# Editing a nanobody against a bacterial DUF1844 protein

The surface we are looking at was made up of two helical stretches and a loop, with tryptophans and leucines set among charged side chains. It belonged to our target, a bacterial DUF1844 domain-containing protein, and the binder covering it was a 118-residue nanobody.

The target sequence: MEEQQPQSEQATQEEQAQKQPVDVVTFVLWLIDELQAQAWIKMGLWKDPISGELHTDLPQAKIAIDGVAALAEVLKPHITDSQRRDLERLLTDLRLNFVQRSAGG

The starting binder: EVQLVESGGGLVQPGGSLRLSCAASGFSFEYYRMSWVRQAPGKGLEWIGRIIILDLASYNPSLKSLVTISRDNSKNTLYLQMNSLRAEDTATYYCARSKSIFYPYDYWGQGTTVTVSS

Computed backbone of the complex, before any changes:
Amino acid sequence: MEEQQPQSEQATQEEQAQKQPVDVVTFVLWLIDELQAQAWIKMGLWKDPISGELHTDLPQAKIAIDGVAALAEVLKPHITDSQRRDLERLLTDLRLNFVQRSAGG
Amino acid sequence: EVQLVESGGGLVQPGGSLRLSCAASGFSFEYYRMSWVRQAPGKGLEWIGRIIILDLASYNPSLKSLVTISRDNSKNTLYLQMNSLRAEDTATYYCARSKSIFYPYDYWGQGTTVTVSS
Repeated sequence: MEEQQPQSEQATQEEQAQKQPVDVVTFVLWLIDELQAQAWIKMGLWKDPISGELHTDLPQAKIAIDGVAALAEVLKPHITDSQRRDLERLLTDLRLNFVQRSAGG
Repeated sequence: EVQLVESGGGLVQPGGSLRLSCAASGFSFEYYRMSWVRQAPGKGLEWIGRIIILDLASYNPSLKSLVTISRDNSKNTLYLQMNSLRAEDTATYYCARSKSIFYPYDYWGQGTTVTVSS
């Protein structure tokens, strides 16, 4: 279902229209998207959505980055070459920022 | 500073097509979740769809056959292609940024108005 509509007003309409199972590859990509957002947040690079402020928790950022890496590895045989390159670029960016935040931050 | 500026709205005939743009600045556009939301006159907000990493798009099932969301990360621009427009598609269309499906949008554009009328 494309009912990952985070805004509350969409939920009622999704209940009326959802009839197809979610593809697992697509679902895992959504999990990766959630984890990469948490990585940016926990590195203090994106504002925390609850507090509205920047906070840093590098141990939690590392957990999120490792989660992205593990799920990306699972997806590799199921996605296109272009998608694999995009995930590798994401991981590279996350890891470089993690190192920078760990050293200077 | 984060800015989202929609454009491309206007008057269109029923059955027509229109592409809206949302120019984004002030953040790492490629990694943020971006959404399109609309509000018809006198109605509440209606989610159209969103795009996440790897340009994977998800849609409101009731609109899925009529719309396509894409983006050009080199231009920091989000797009909404609309086809087979009907009078009920008359609305103000907003782009919005979010970080998670669990939290509300943190930034909104000013909106662009689409009027579908013969």

Nothing here was measured: every structure and every effect on binding was computed. Residues are numbered sequentially along each chain, with no antibody scheme. A script made each variant by editing the best binder so far, which I will call the parent.

## Ile31 and Tyr100

We began with isoleucine in place of Tyr31 and tyrosine in place of Ser100. In CDR1, Tyr31 had nestled against target Trp40, Trp46, Leu90 and Asp93, with a hydrogen bond to Asp93 and a backbone one to Gln36. In CDR3, Ser100 had hydrogen-bonded to target Glu34.

The predicted effect on binding was strongly negative. The binder could no longer be placed reliably. Losing the aromatic ring was a plausible cause, although either edit could have contributed.

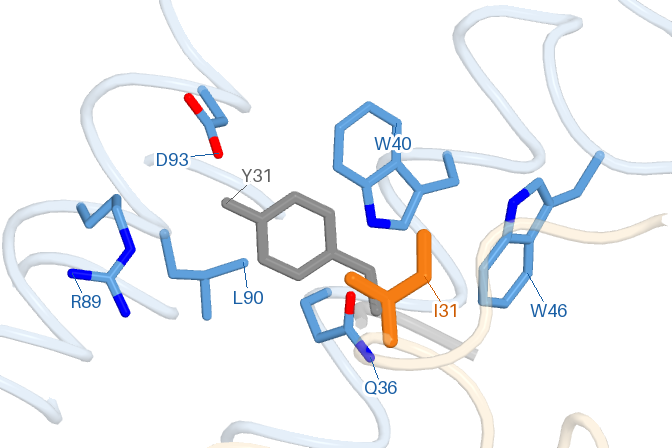
Isoleucine (orange) in place of Tyr31 (gray), with target residues (blue) including Trp40, Trp46 and Asp93. The close-ups each come from a single predicted structure, whose polar contacts are dashed; the text counts only contacts that most of the models share.

## Asp30 and His58

Next came aspartate in place of Glu30, a CDR1 residue salt-bridged to target Arg89, and histidine in place of Ser58, which had grazed target Trp30 from CDR2.

Carrying these edits, the binder was predicted to be weaker than the parent. It shifted, with His58 resting on Trp30 and Asp30 finding no lasting partner. Aspartate was perhaps too short to reach Arg89, but that need not have caused the decline.

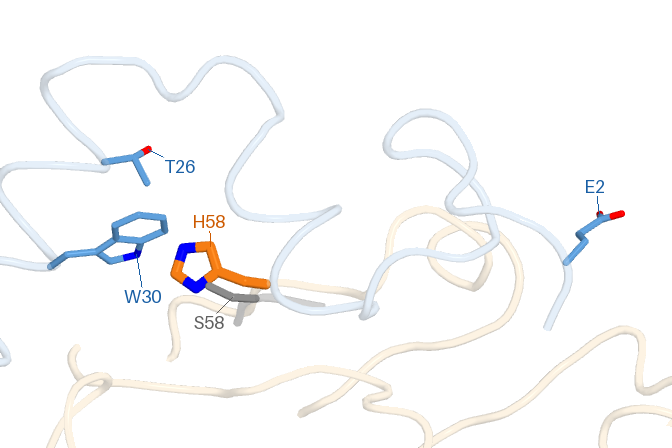
Histidine in place of Ser58, with target Thr26 and Trp30.

## Arg31 and Phe54

This variant put arginine in place of Tyr31, beside target Trp40 and Trp46, and phenylalanine in place of Leu54, which had leaned on target Gln83, Asp86 and Leu87 from CDR2.

The prediction flagged a possible large loss of affinity. No dependable arrangement emerged. A charged side chain may have suited the tryptophans poorly, or phenylalanine may have crowded the helix.

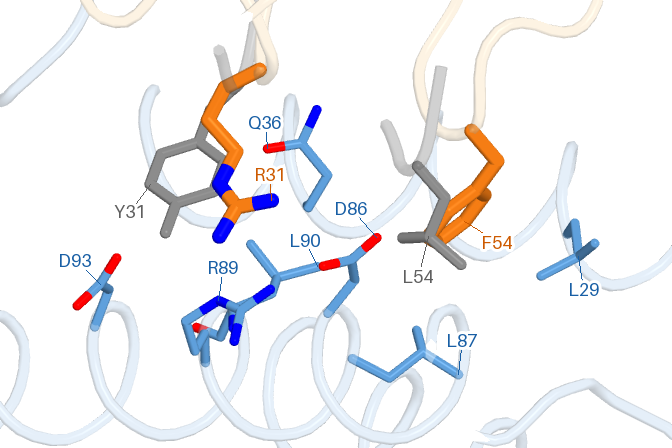
Arginine in place of Tyr31 and phenylalanine in place of Leu54, with target Asp86, Leu87, Leu90 and Asp93.

## Trp100

Here the only edit was tryptophan in place of Ser100, the hydrogen-bond partner of target Glu34.

With this edit, the binder was expected to hold the target more loosely. It moved, and the indole lay against target Gln38 and Pro49. That packing apparently did not make up for losing a small side chain able to bond to Glu34.

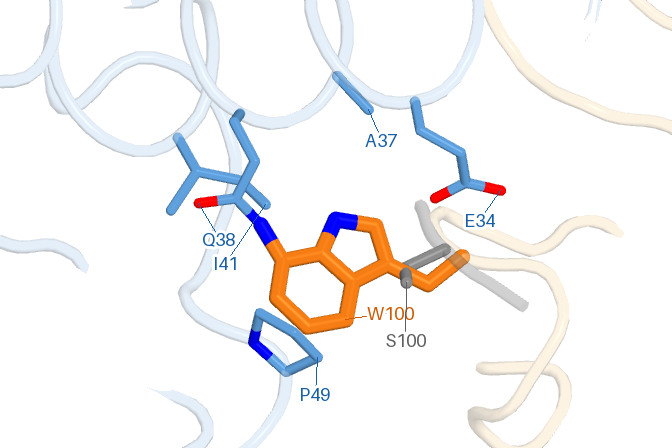
Tryptophan in place of Ser100, with target Glu34, Gln38 and Pro49.

## His52 and Asn101

Then we had histidine in place of Ile52 and asparagine in place of Ile101. Ile52, in CDR2, had sat against target Trp30 and Asp33, while Ile101, in CDR3, had made a backbone hydrogen bond to target Glu34.

The computed effect on binding was negative. Those contacts survived, and His52 added a hydrogen bond to Asp33. However, the binder shifted, and despite new contacts elsewhere, its Ile53 left target Ile32 and its Lys99 left target Ile41. The rearrangement may have outweighed the added bond.

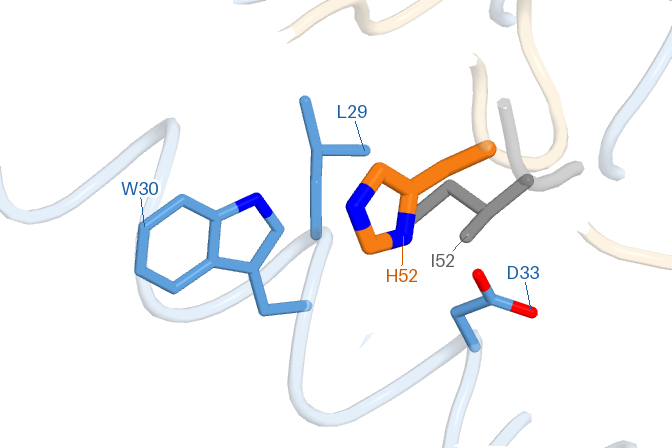
Histidine in place of Ile52, with target Leu29, Trp30 and Asp33.

## Met31 and Phe33

Two CDR1 edits followed: methionine in place of Tyr31, the ring against target Trp40 and Trp46, and phenylalanine in place of Arg33, which had formed salt bridges with target Asp33 and Glu34.

This binder was modelled as far weaker than the parent. Its placement was too uncertain to read contacts from. Removing a hydroxyl and a positive charge may have left the target's acids without partners.

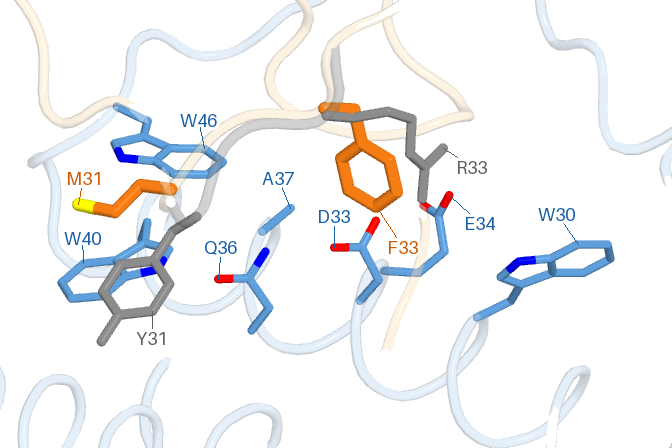
Methionine in place of Tyr31 and phenylalanine in place of Arg33, overlaid on the parent's pose, with target Asp33, Glu34, Trp40 and Trp46.

## Leu52

Now consider leucine in place of Ile52, which had touched target Trp30 and Asp33.

The flag here was a predicted loss of affinity. Leucine kept the same partners, while the binder moved and its framework Trp47 met target Glu14. The contacts did not explain the result, though isoleucine's branching may have fitted better.

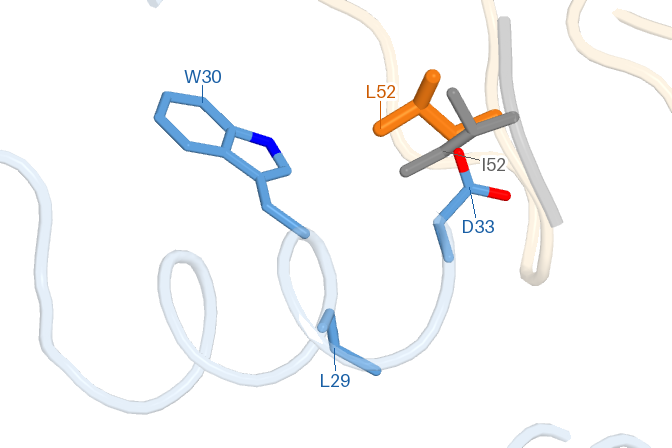
Leucine in place of Ile52, with target Leu29, Trp30 and Asp33.

## Leu103

In CDR3 came leucine in place of Tyr103, whose ring had covered Pro49 and Ile50 of the target's loop.

Once edited, the binder was predicted to bind more loosely. It repositioned, and leucine reached only Pro49, suggesting that the longer, flatter tyrosine suited this loop better.

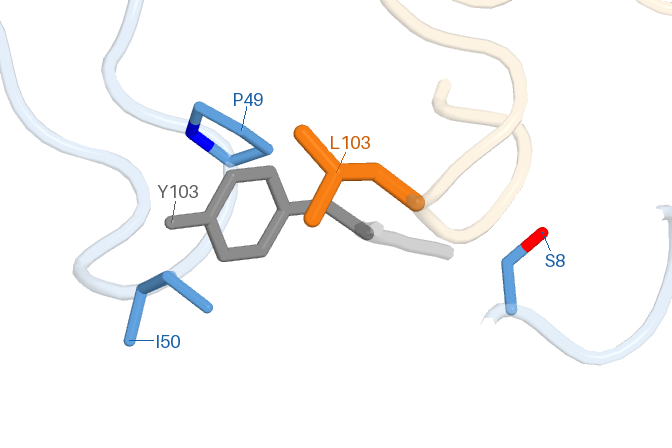
Leucine in place of Tyr103, with target Pro49 and Ile50.

## Leu31 and Trp105

This variant had leucine in place of Tyr31, which had bonded to target Asp93 beside the tryptophans, and tryptophan in place of Tyr105, a CDR3 residue without persistent target contact.

The modelled effect on binding was strongly negative. No trustworthy complex resulted. I suspect that leucine could not replace tyrosine's ring and hydroxyl, but Trp105 might also have disturbed CDR3.

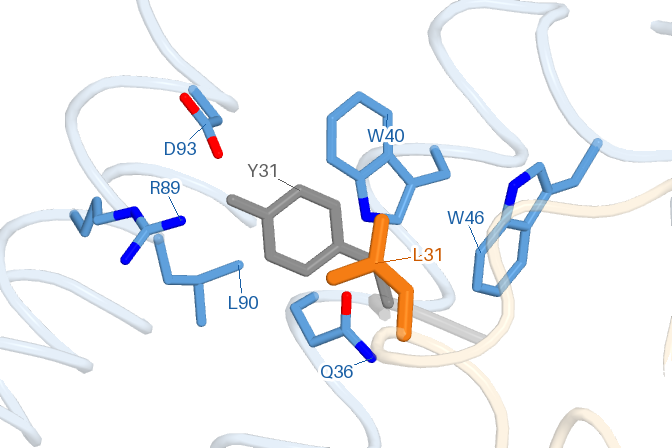
Leucine in place of Tyr31, with target Trp40, Trp46 and Asp93.

## Glu101

The parent, still the starting binder, next received glutamate in place of Ile101, whose contact had been a backbone hydrogen bond to target Glu34.

Carrying glutamate, the binder was predicted to be stronger, and it became the parent. It shifted, kept the backbone bond and brought Glu101 against target Trp30. That added packing may have outweighed the cost of approaching an acidic patch.

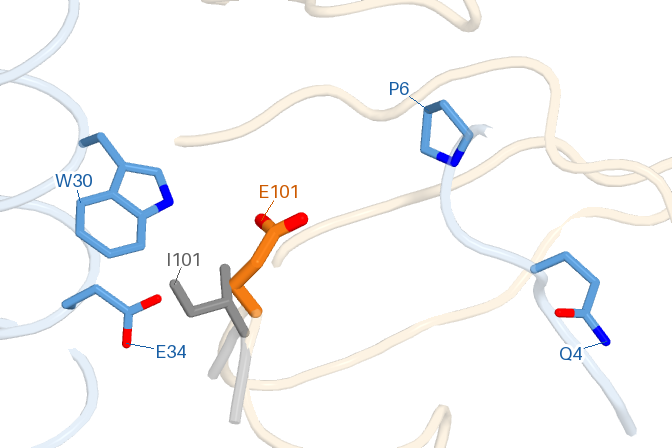
Glutamate in place of Ile101, with target Trp30 and Glu34.

## Pro99 and Pro105

CDR3 then took proline in place of Lys99, which in this parent had rested on target Trp46, and proline in place of Tyr105, which had no stable target partner.

The computation flagged a possible affinity gain, and both edits were carried forward. In the adjusted complex, Pro99 met target Trp46 and Pro49, and binder Glu101 hydrogen-bonded to target Trp30. Proline restricts the backbone, so either edit may have steadied a useful loop shape.

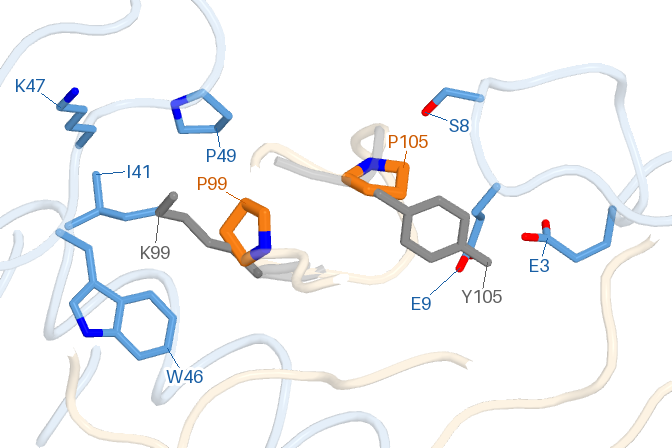
Prolines in place of Lys99 and Tyr105, with target Trp46, Lys47 and Pro49.

## Asp100 and Tyr102

Staying in CDR3, we had aspartate in place of Ser100 and tyrosine in place of Phe102. Serine had bonded to target Glu34, and phenylalanine had lain against target Trp30 and Glu34.

With this pair, the binder was expected to grip less tightly. Asp100 hydrogen-bonded to target Gln38 but sat near the like-charged Glu34, which Tyr102 only brushed. As the binder moved, its Pro99 left target Trp46 and its Glu101 lost the bond to target Trp30. Charge repulsion was a plausible contributor.

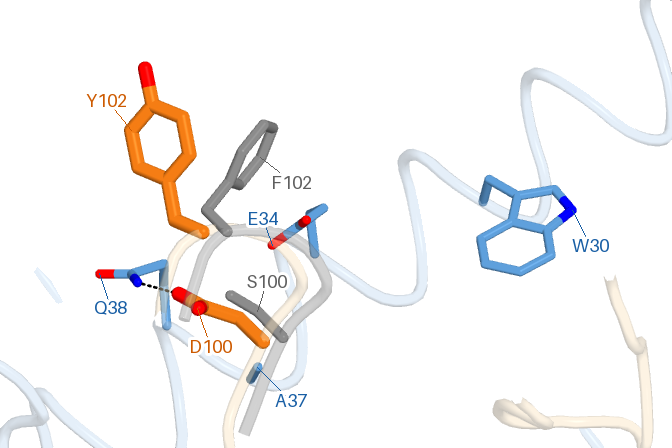
Aspartate in place of Ser100 and tyrosine in place of Phe102, with target Trp30, Glu34 and Gln38.

## Glu54 and Ala99

Next were glutamate in place of Leu54, which had contacted target Gln83, Asp86 and Leu87, and alanine in place of Pro99, which had contacted target Trp46 and Pro49.

The predicted effect on binding was severely negative. The binder found no convincing position. Glutamate may have been repelled by Asp86, and alanine may have loosened CDR3, but the two effects could not be separated.

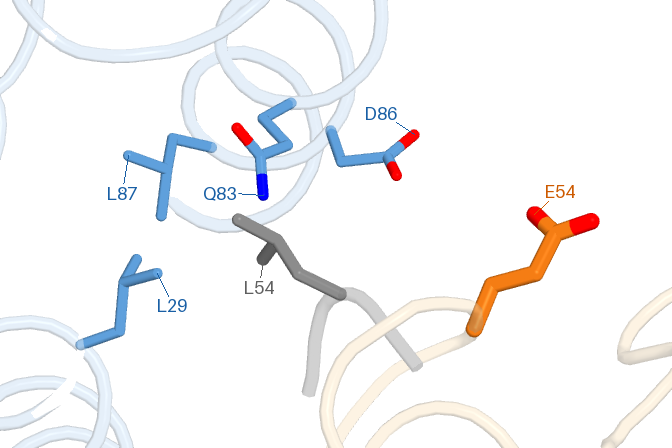
Glutamate in place of Leu54, overlaid on the parent's pose, with target Gln83, Asp86 and Leu87.

## Thr57 and Arg102

Here we had threonine in place of Ala57, a CDR2 residue with no regular target contact, and arginine in place of Phe102, the neighbour of target Trp30 and Glu34.

Carrying both, the binder was computed to be stronger and became the parent. Arg102 lay against Glu34 and made a backbone hydrogen bond to it, while binder Tyr103 bonded to target Gln38. The accompanying shift cost binder Ile53 its backbone bond to target Asp33, but ended a close approach between binder Glu101 and target Glu34. Better charge balance may have helped, although arginine was never tried alone.

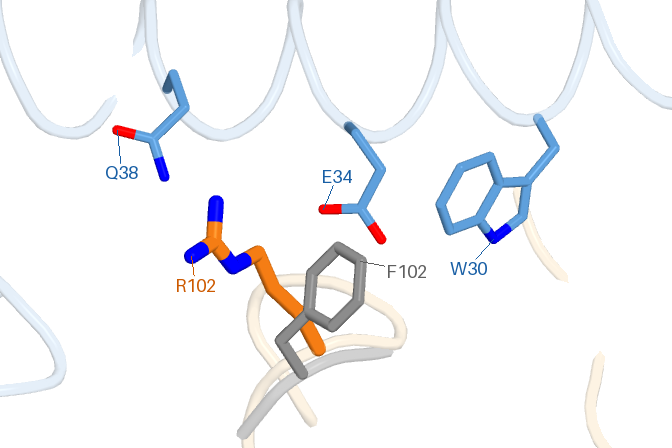
Arginine in place of Phe102, with target Trp30, Glu34 and Gln38.

## Gln30

Back in CDR1 came glutamine in place of Glu30, still salt-bridged to target Arg89.

The prediction flagged little or no change in affinity, and the parent stayed. The binder shifted, the bridge disappeared, and glutamine merely skimmed target Asp93. The bridge therefore seemed to contribute little, as is common for exposed ion pairs.

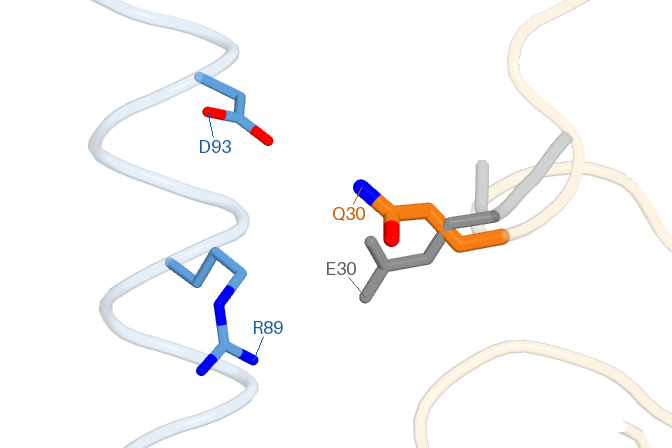
Glutamine in place of Glu30, with target Arg89 and Asp93.

## Val31 and Met32

This variant put valine in place of Tyr31 and methionine in place of Tyr32. Both CDR1 rings had touched target Trp46, with Tyr31 also reaching target Gln36, Trp40, Leu90 and Asp93.

With these edits, the binder was predicted to bind far more loosely. Both still touched Trp46, and Val31 kept the backbone bond to Gln36, but Trp40, Leu90 and Asp93 were out of its reach. The binder shifted, its Arg33 regaining salt bridges while its Arg102 left target Glu34. As with the other replacements of Tyr31, losing that side chain was the likely cause.

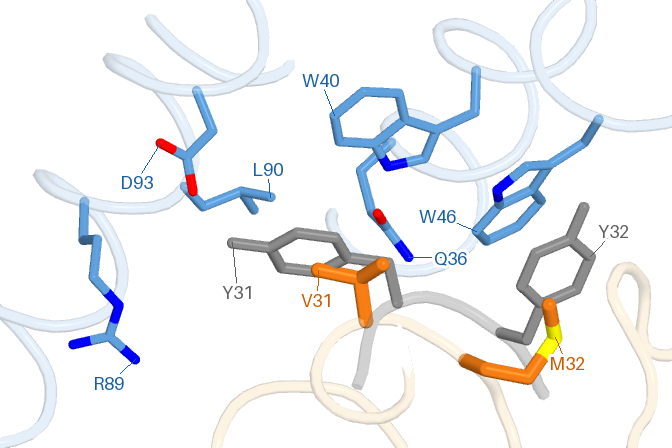
Valine in place of Tyr31 and methionine in place of Tyr32, with target Trp40, Trp46, Leu90 and Asp93.

## Thr57, Pro99, Glu101, Arg102 and Pro105 together

The best design carried these five edits. It was predicted to bind far better than the starting binder, with a confidently modelled interface.

Its sequence: EVQLVESGGGLVQPGGSLRLSCAASGFSFEYYRMSWVRQAPGKGLEWIGRIIILDLTSYNPSLKSLVTISRDNSKNTLYLQMNSLRAEDTATYYCARSPSERYPPDYWGQGTTVTVSS

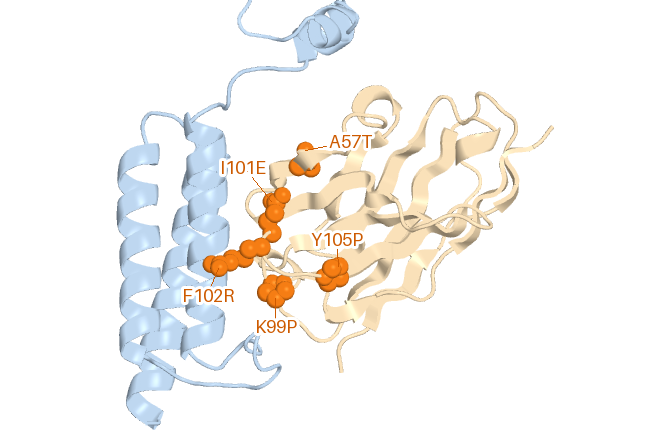
The final complex, with the target pale blue, the binder pale orange and the edited side chains as orange spheres.

So what did this target want? The predictions favored tyrosine at binder position 31, spanning target Trp40, Trp46 and Leu90 and bonding to Asp93. Every variant lacking it fared far worse, though each carried a second edit. In CDR2, they favored hydrophobic side chains against the helices, specifically isoleucine at 52 and probably leucine at 54.

In CDR3, they favored small, polar Ser100 at target Glu34, Glu101 against target Trp30, and aromatic Tyr103 on target Pro49. The two prolines were favored as a pair, as were Thr57 and Arg102, while the charge at binder position 30 appeared dispensable. They argued against bulk at binder position 100, leucine at 52 or 103 and, less certainly, acids at 54 or 100, next to the target's own.